# Nanobody Edits at the Surface of a Dodecin Domain

The target was a bacterial dodecin domain-containing protein.

Target sequence: MSVAKVIEISSESAKSFEDAVNSGIQQASKTVHGIRSAWVNGQQAIVDKDRVTRYRVDMKVSFVVD

Starting nanobody, numbered sequentially along the chain: QVQLVESGGGLVQAGGSLRLACIASGRTSSILTVAWFRQAPGKEREFVAAIHLIGGSTYYGESVKGRFTISRDNAKNTVYLQMNRLKPEDTAVYFCAASTKYLLNPSRPEDYSFWGQGTQVTVSS

Computed backbone of the complex, before any changes:
Amino acid sequence: MSVAKVIEISSESAKSFEDAVNSGIQQASKTVHGIRSAWVNGQQAIVDKDRVTRYRVDMKVSFVVD
Amino acid sequence: QVQLVESGGGLVQAGGSLRLACIASGRTSSILTVAWFRQAPGKEREFVAAIHLIGGSTYYGESVKGRFTISRDNAKNTVYLQMNRLKPEDTAVYFCAASTKYLLNPSRPEDYSFWGQGTQVTVSS
């Protein structure tokens, strides 16, 4: 029997929100194993000098712990 | 909620070592990222090191990389900062901070919800 756990991950990208999701999951998966799904809780554009410079997402990810 | 208490600060000669401890109490099971920051008089708060409590990934500021080591003892709800080859430039108040999020960029103080009161580290020449 496997137990599912949920944690919240904060990720950033200079490229896009989509990239922040993909790269965030990829980076987290190196240490958080068994990720099955992610729920995007929020998106934040970081603005500097009147320009979006980074894209931030907060995600709840579920993973399986044996 | 979550309380953080730092210990281990003090006066040490240049080249020496200190080990700081950050002891967490309260609802500690929700903490995912713990970091150390420092602030010298007249300067902005500087990121020192961080650790993820799931997986154990560690991160270091460039000025301390290779000299400081962050570690944890989950059984004691304690995160340690081992500081070796200390320099006078390391003199600062050291703060422990914690977040309930797994911070993939752990270097930003604004992402931490819980802070200790700080411990003074003074490195004499």

All structures and effects on binding reported here were computed rather than measured.

## CDR3 along the target's strands

The first candidate carried L103S in the binder's CDR3, where leucine only grazed target S10. For this edit, predicted binding was lower. The serine variant could not be placed reliably on the target, so its contacts offered no explanation, and L103 stayed.

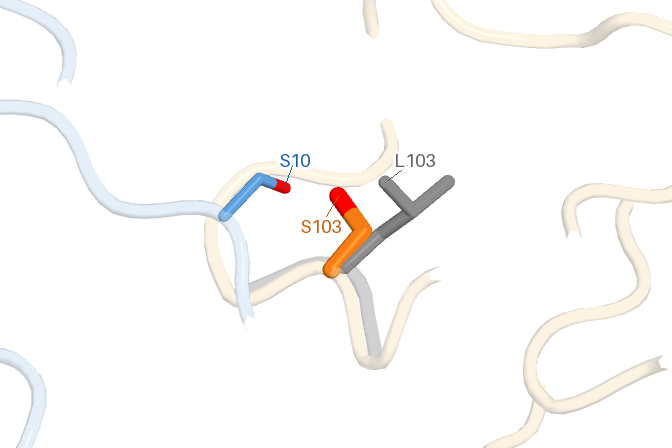
L103S near target S10, with the old side chain in gray, the new one in orange and the target in blue. Each close-up shows one of several predicted models, with close polar atoms joined by dashes; a bond that most other predictions lack is treated as absent in the text.

The next candidate combined Y102M and L104M. Binder Y102 lay against target I7, I9 and V32 and hydrogen-bonded to T31, while binder L104 rested on target I9, S10, S11, G24 and Q27. With both edits, the binder was predicted to hold the target more tightly, and this became the best design so far. M102 retained target I7 and I9, M104 traded target G24 for A28, and their backbone hydrogen bonds to target E8 and S10 survived. Flexible methionines may fit well between strand and helix, although this comparison could not credit either edit alone.

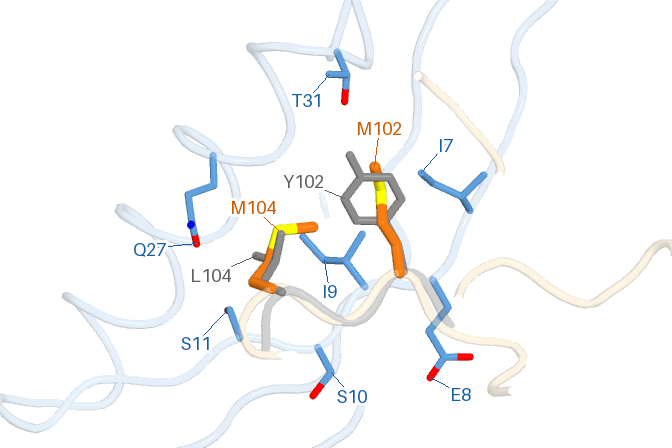
Y102M and L104M with target I7, E8, I9, S10, S11, Q27 and T31.

R108Y replaced an arginine that formed a salt bridge with target E12 but lay close to the positive target residues R54 and R56. In our computational screen, it was predicted to strengthen binding, and it was carried forward. The tyrosine hydrogen-bonded to target E12 and R54 and packed against both. A neutral, polar ring could plausibly engage both charges without the repulsion that arginine faced.

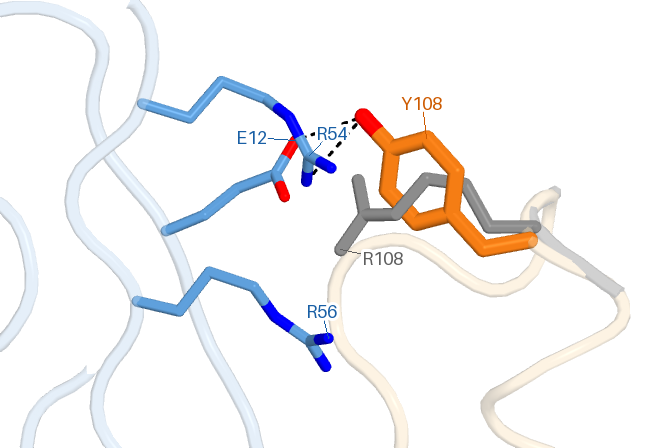
R108Y with target E12, R54 and R56.

M104L restored leucine where methionine contacted target I9, S10, S11, Q27 and A28. For this reversion, modelled binding was lower, so M104 remained. Leucine kept the backbone bond to target S10 and gained G24, but lost I9 and A28. The longer, unbranched methionine appeared to span this surface better.

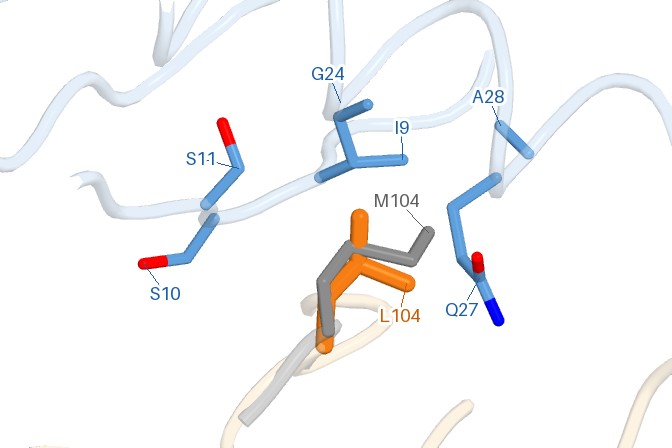
M104L with target I9, S10, S11, G24, Q27 and A28.

## The flank around target I7, T31 and V32

In CDR2, G55R added a long, charged side chain where glycine scarcely met target T31. The variant was expected to bind more loosely and was set aside. R55 packed against target T31, binder I54 against target I7, and binder M102 against target A28 and T31. These gains did not account for the decline.

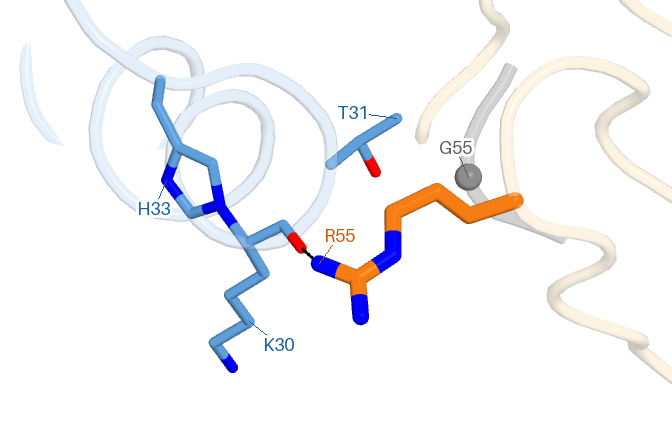
G55R with target K30, T31 and H33.

G55Y placed an aromatic ring at the same glycine beside target T31. The screen predicted a large loss of binding, and glycine was retained. Y55 lay against target T31 and V32, so added contact again brought no benefit. The position may have little room, or the loop may need a backbone shape that glycine adopts most easily.

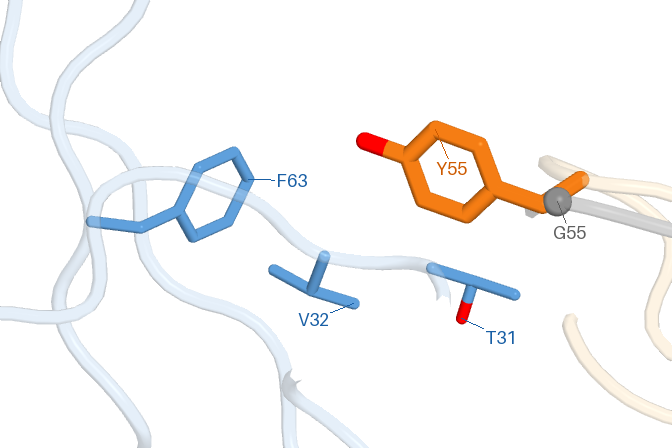
G55Y with target T31, V32 and F63.

Another candidate paired L32Q in CDR1 with K101F in CDR3. Binder L32 touched target I7, while binder K101 lay against target E8 and formed a salt bridge with D58. For the pair, predicted binding was lower, and neither edit was kept. Q32 had no persistent contact, and F101 covered target E8, I9, S10 and D58 but offered no charge. The lost hydrophobic contact, the lost salt bridge or both could have been responsible.

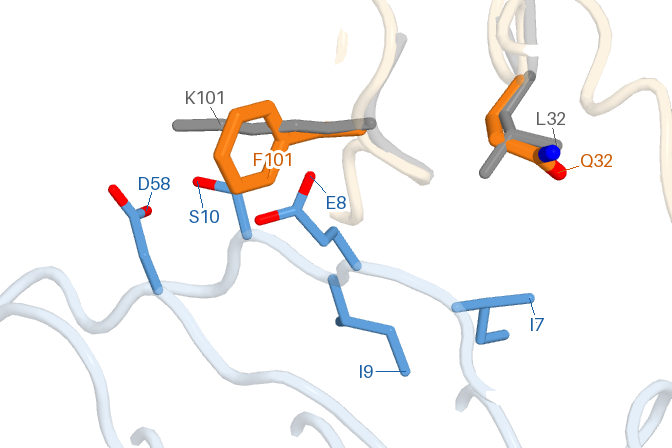
L32Q and K101F with target I7, E8, I9, S10 and D58.

## The charged patch and the CDR2 edge

Y108F removed the hydroxyl from the tyrosine that hydrogen-bonded to target E12 and R54. The resulting binder was predicted to bind more loosely, so tyrosine stayed. Phenylalanine still packed against both residues but bonded to neither, suggesting that the ring alone was insufficient.

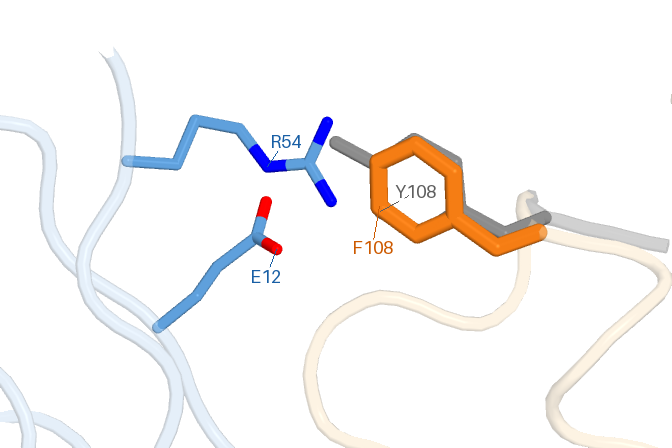
Y108F with target E12 and R54.

Y108Q exchanged the same ring, seated on target E12 and R54, for a flexible amide. In the screen, it was predicted to weaken binding and was discarded. Glutamine made no lasting contact with the target. Tyrosine's advantage therefore seemed to lie in combining a polar tip with a rigid packing surface.

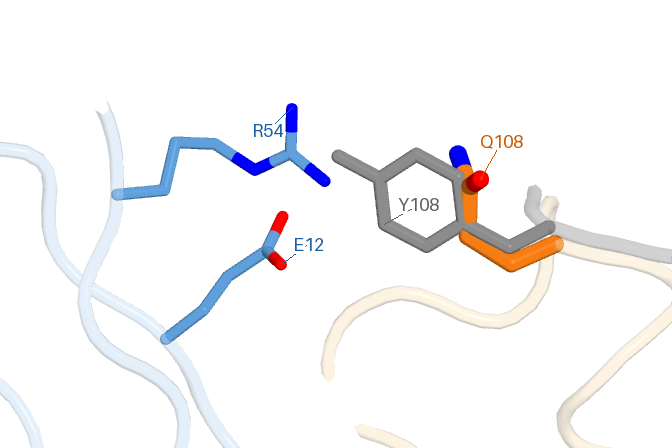
Y108Q with target E12 and R54.

In CDR2, I54L altered the branching of a residue that only brushed target I7, T31 and V32. For this edit, computed binding was steady, and the best design so far kept isoleucine. L54 packed against those residues, and binder M102 gained contact with target I7. Closer packing at this edge apparently added little.

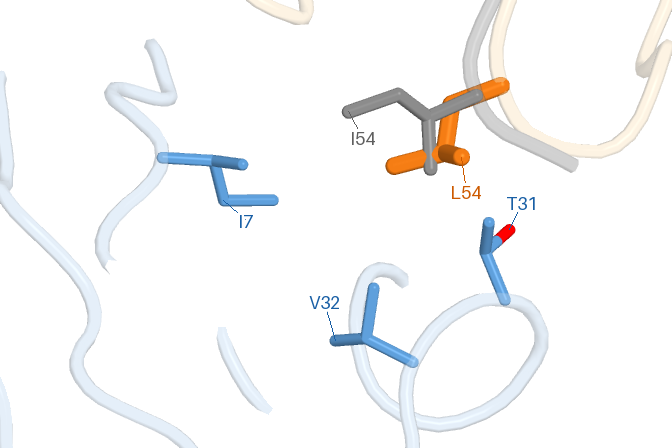
I54L with target I7, T31 and V32.

## CDR3 between target E8 and E12

N105F replaced an asparagine that touched and hydrogen-bonded to target E12. With phenylalanine in place, the binder was expected to bind more tightly, making this the best design so far. F105 gave up the hydrogen bond but lay across both target S11 and E12. Broad packing probably outweighed a polar bond that had to compete with water.

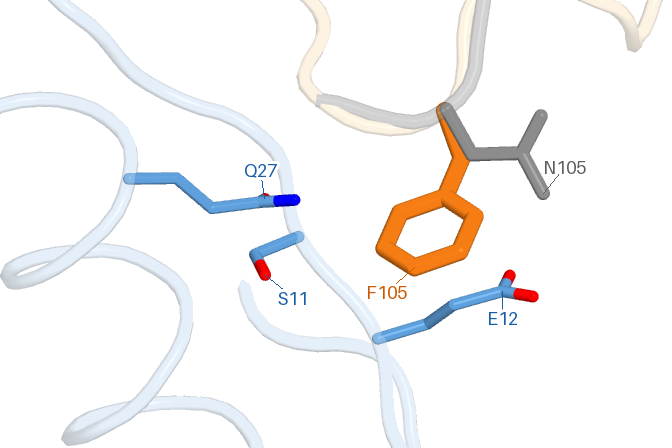
N105F with target S11, E12 and Q27.

Y108R was then applied to this design, whose tyrosine hydrogen-bonded to target E12 and R54 and also rested on R56. The screen predicted much weaker binding, and Y108 was retained. Arginine recovered the salt bridge with target E12 but brought positive charge near R54, and binder K101 stopped packing against target D58. The salt bridge seemed a poor return for repulsion and lost ring contacts.

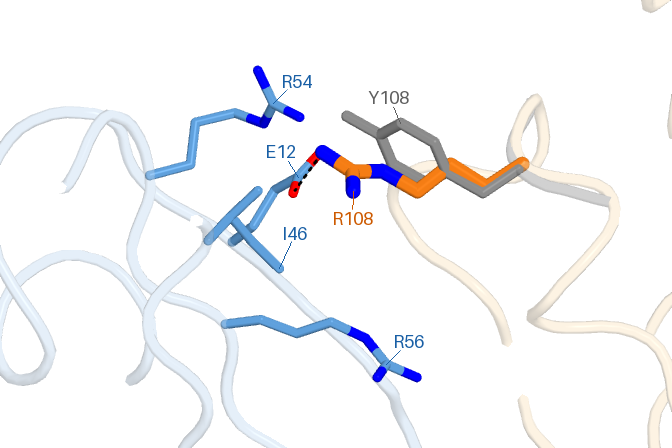
Y108R with target E12, I46, R54 and R56.

T100N changed a threonine that made only marginal contact with target E8. For this edit, predicted binding was essentially unchanged, and threonine stayed. Asparagine was equally peripheral, which probably explained the indifference.

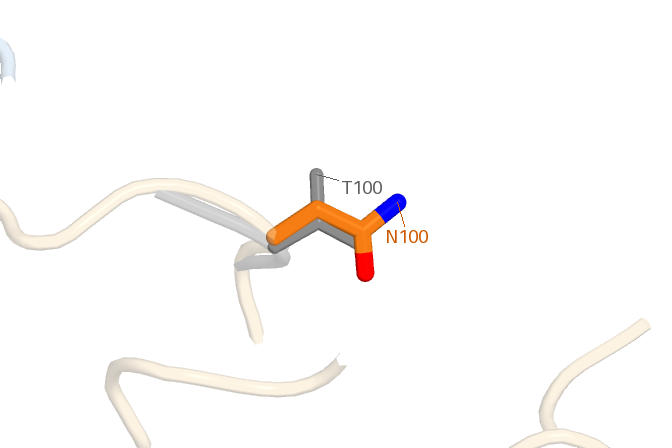
T100N, with no target residue close enough to be drawn.

The following candidate joined F105V and Y108R, removing the rings that lay on target S11 and E12 and on target E12, R54 and R56, respectively. This variant was modelled as binding more loosely and was not adopted. V105 touched only target E12. R108 bridged to target E12 and packed against the like-charged R54, while binder K101 again lost its packing on target D58. Because Y108R was unfavorable alone, the effect of valine remained unresolved.

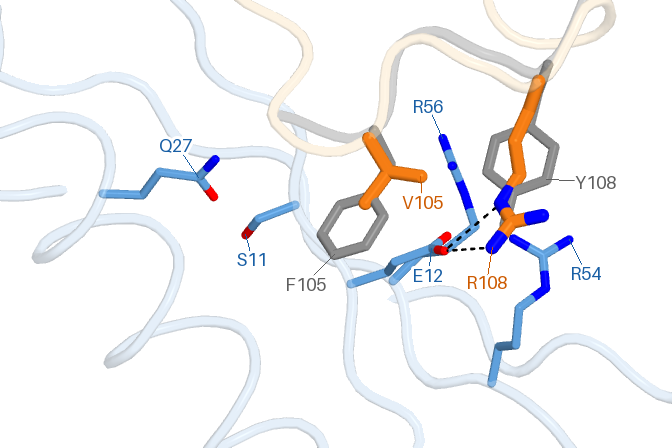
F105V and Y108R with target S11, E12, Q27, R54 and R56.

M102I altered a residue that now lay against target V32, with its backbone bonded to target E8 and S10. In our screen, it was predicted to weaken binding sharply, so methionine was kept. Isoleucine preserved the backbone bonds but contacted target I9 instead of V32, and binder F105 lost target S11. Branching close to the backbone may have shifted the loop and disturbed packing farther along it.

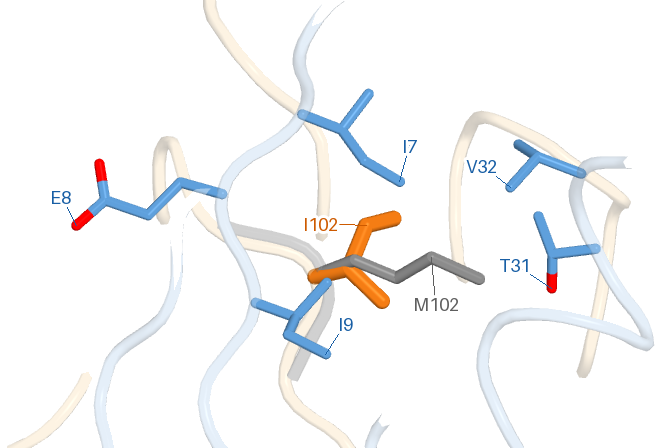
M102I with target I7, E8, I9, T31 and V32.

M104L was tested again, now beside binder F105, with methionine still spanning target I9, S10, S11, Q27 and A28. For this edit, computed binding was lower, and M104 stayed. Leucine touched target I9, G24 and Q27 and kept the backbone bond, but no longer packed against S10, S11 or A28. Both reversions lost target A28, suggesting that methionine's reach to this helix residue mattered.

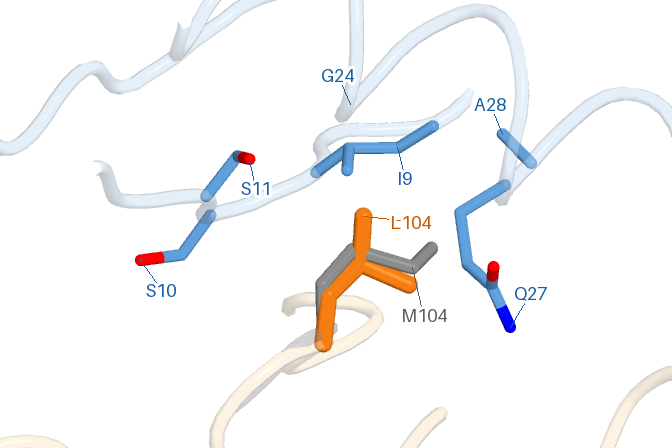
M104L with target I9, S10, S11, G24, Q27 and A28.

T100V replaced the hydroxyl of the threonine skimming target E8 with a methyl group. The variant was expected to bind about as before and was not carried forward. Valine likewise hardly reached the target, so polarity seemed unimportant here.

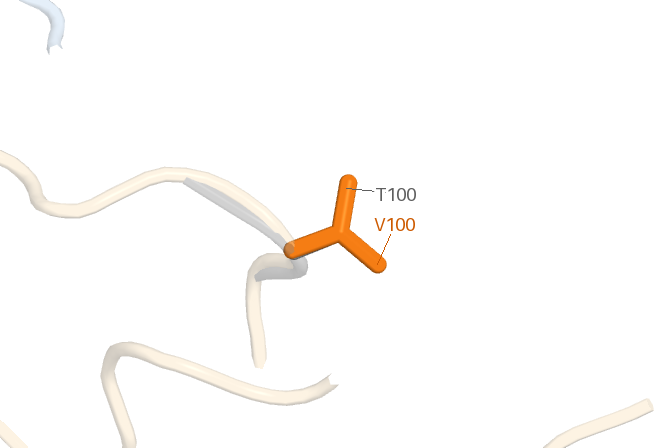
T100V, with no target residue close enough to be drawn.

F105L substituted an aliphatic side chain for the ring covering target S11 and E12. The screen predicted weaker binding, and phenylalanine was retained. Leucine contacted only target E12, and binder Y108 lost its packing on target R56. The ring's breadth, rather than hydrophobicity alone, probably suited this site and may also have helped position the tyrosine.

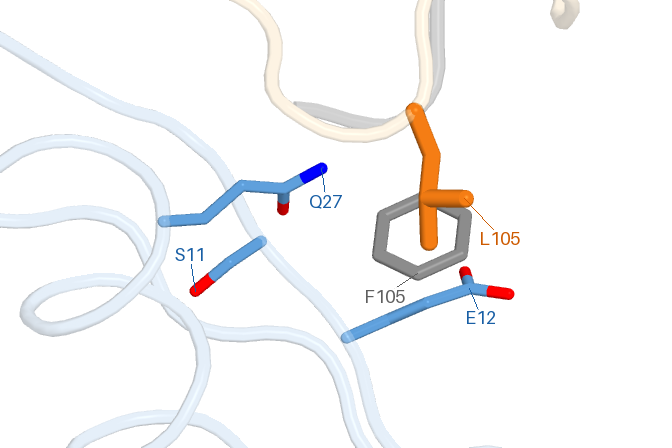
F105L with target S11, E12 and Q27.

## The interface as a whole

The best design overall carried Y102M, L104M, N105F and R108Y. It was predicted to bind far better than the starting nanobody, and its interface was modelled with confidence.

Final sequence: QVQLVESGGGLVQAGGSLRLACIASGRTSSILTVAWFRQAPGKEREFVAAIHLIGGSTYYGESVKGRFTISRDNAKNTVYLQMNRLKPEDTAVYFCAASTKMLMFPSYPEDYSFWGQGTQVTVSS

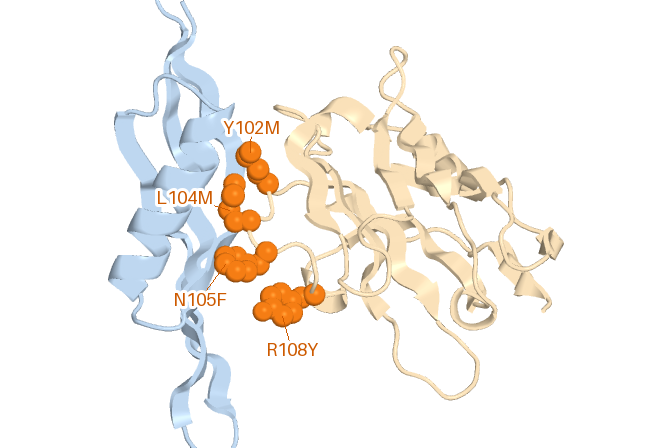
The final complex, with the target in pale blue, the binder in pale orange and the side chains that differ from the start as orange spheres.

The predictions favored an interface carried by CDR3, with binder positions 102 and 104 pairing their backbones with target E8 and S10. Methionine suited both, meeting target V32 from 102 and reaching from the strand to target Q27 and A28 from 104. Binder position 105 favored a broad ring over target S11 and E12, and position 108 favored tyrosine, whose ring and hydroxyl together engaged target E12 and R54. Supporting contacts joined binder L32 to target I7, binder K101 to target E8 and D58, and binder D111 to target R56, although none was tested in isolation.

The predictions argued against isoleucine at binder position 102, serine at 103, leucine at 104 or 105, and bulky replacements for G55. At 108, they disfavored phenylalanine, glutamine and especially arginine, whose charge lay beside target R54. Modest edits at binder positions 54 and 100 were tolerated but brought no predicted gain.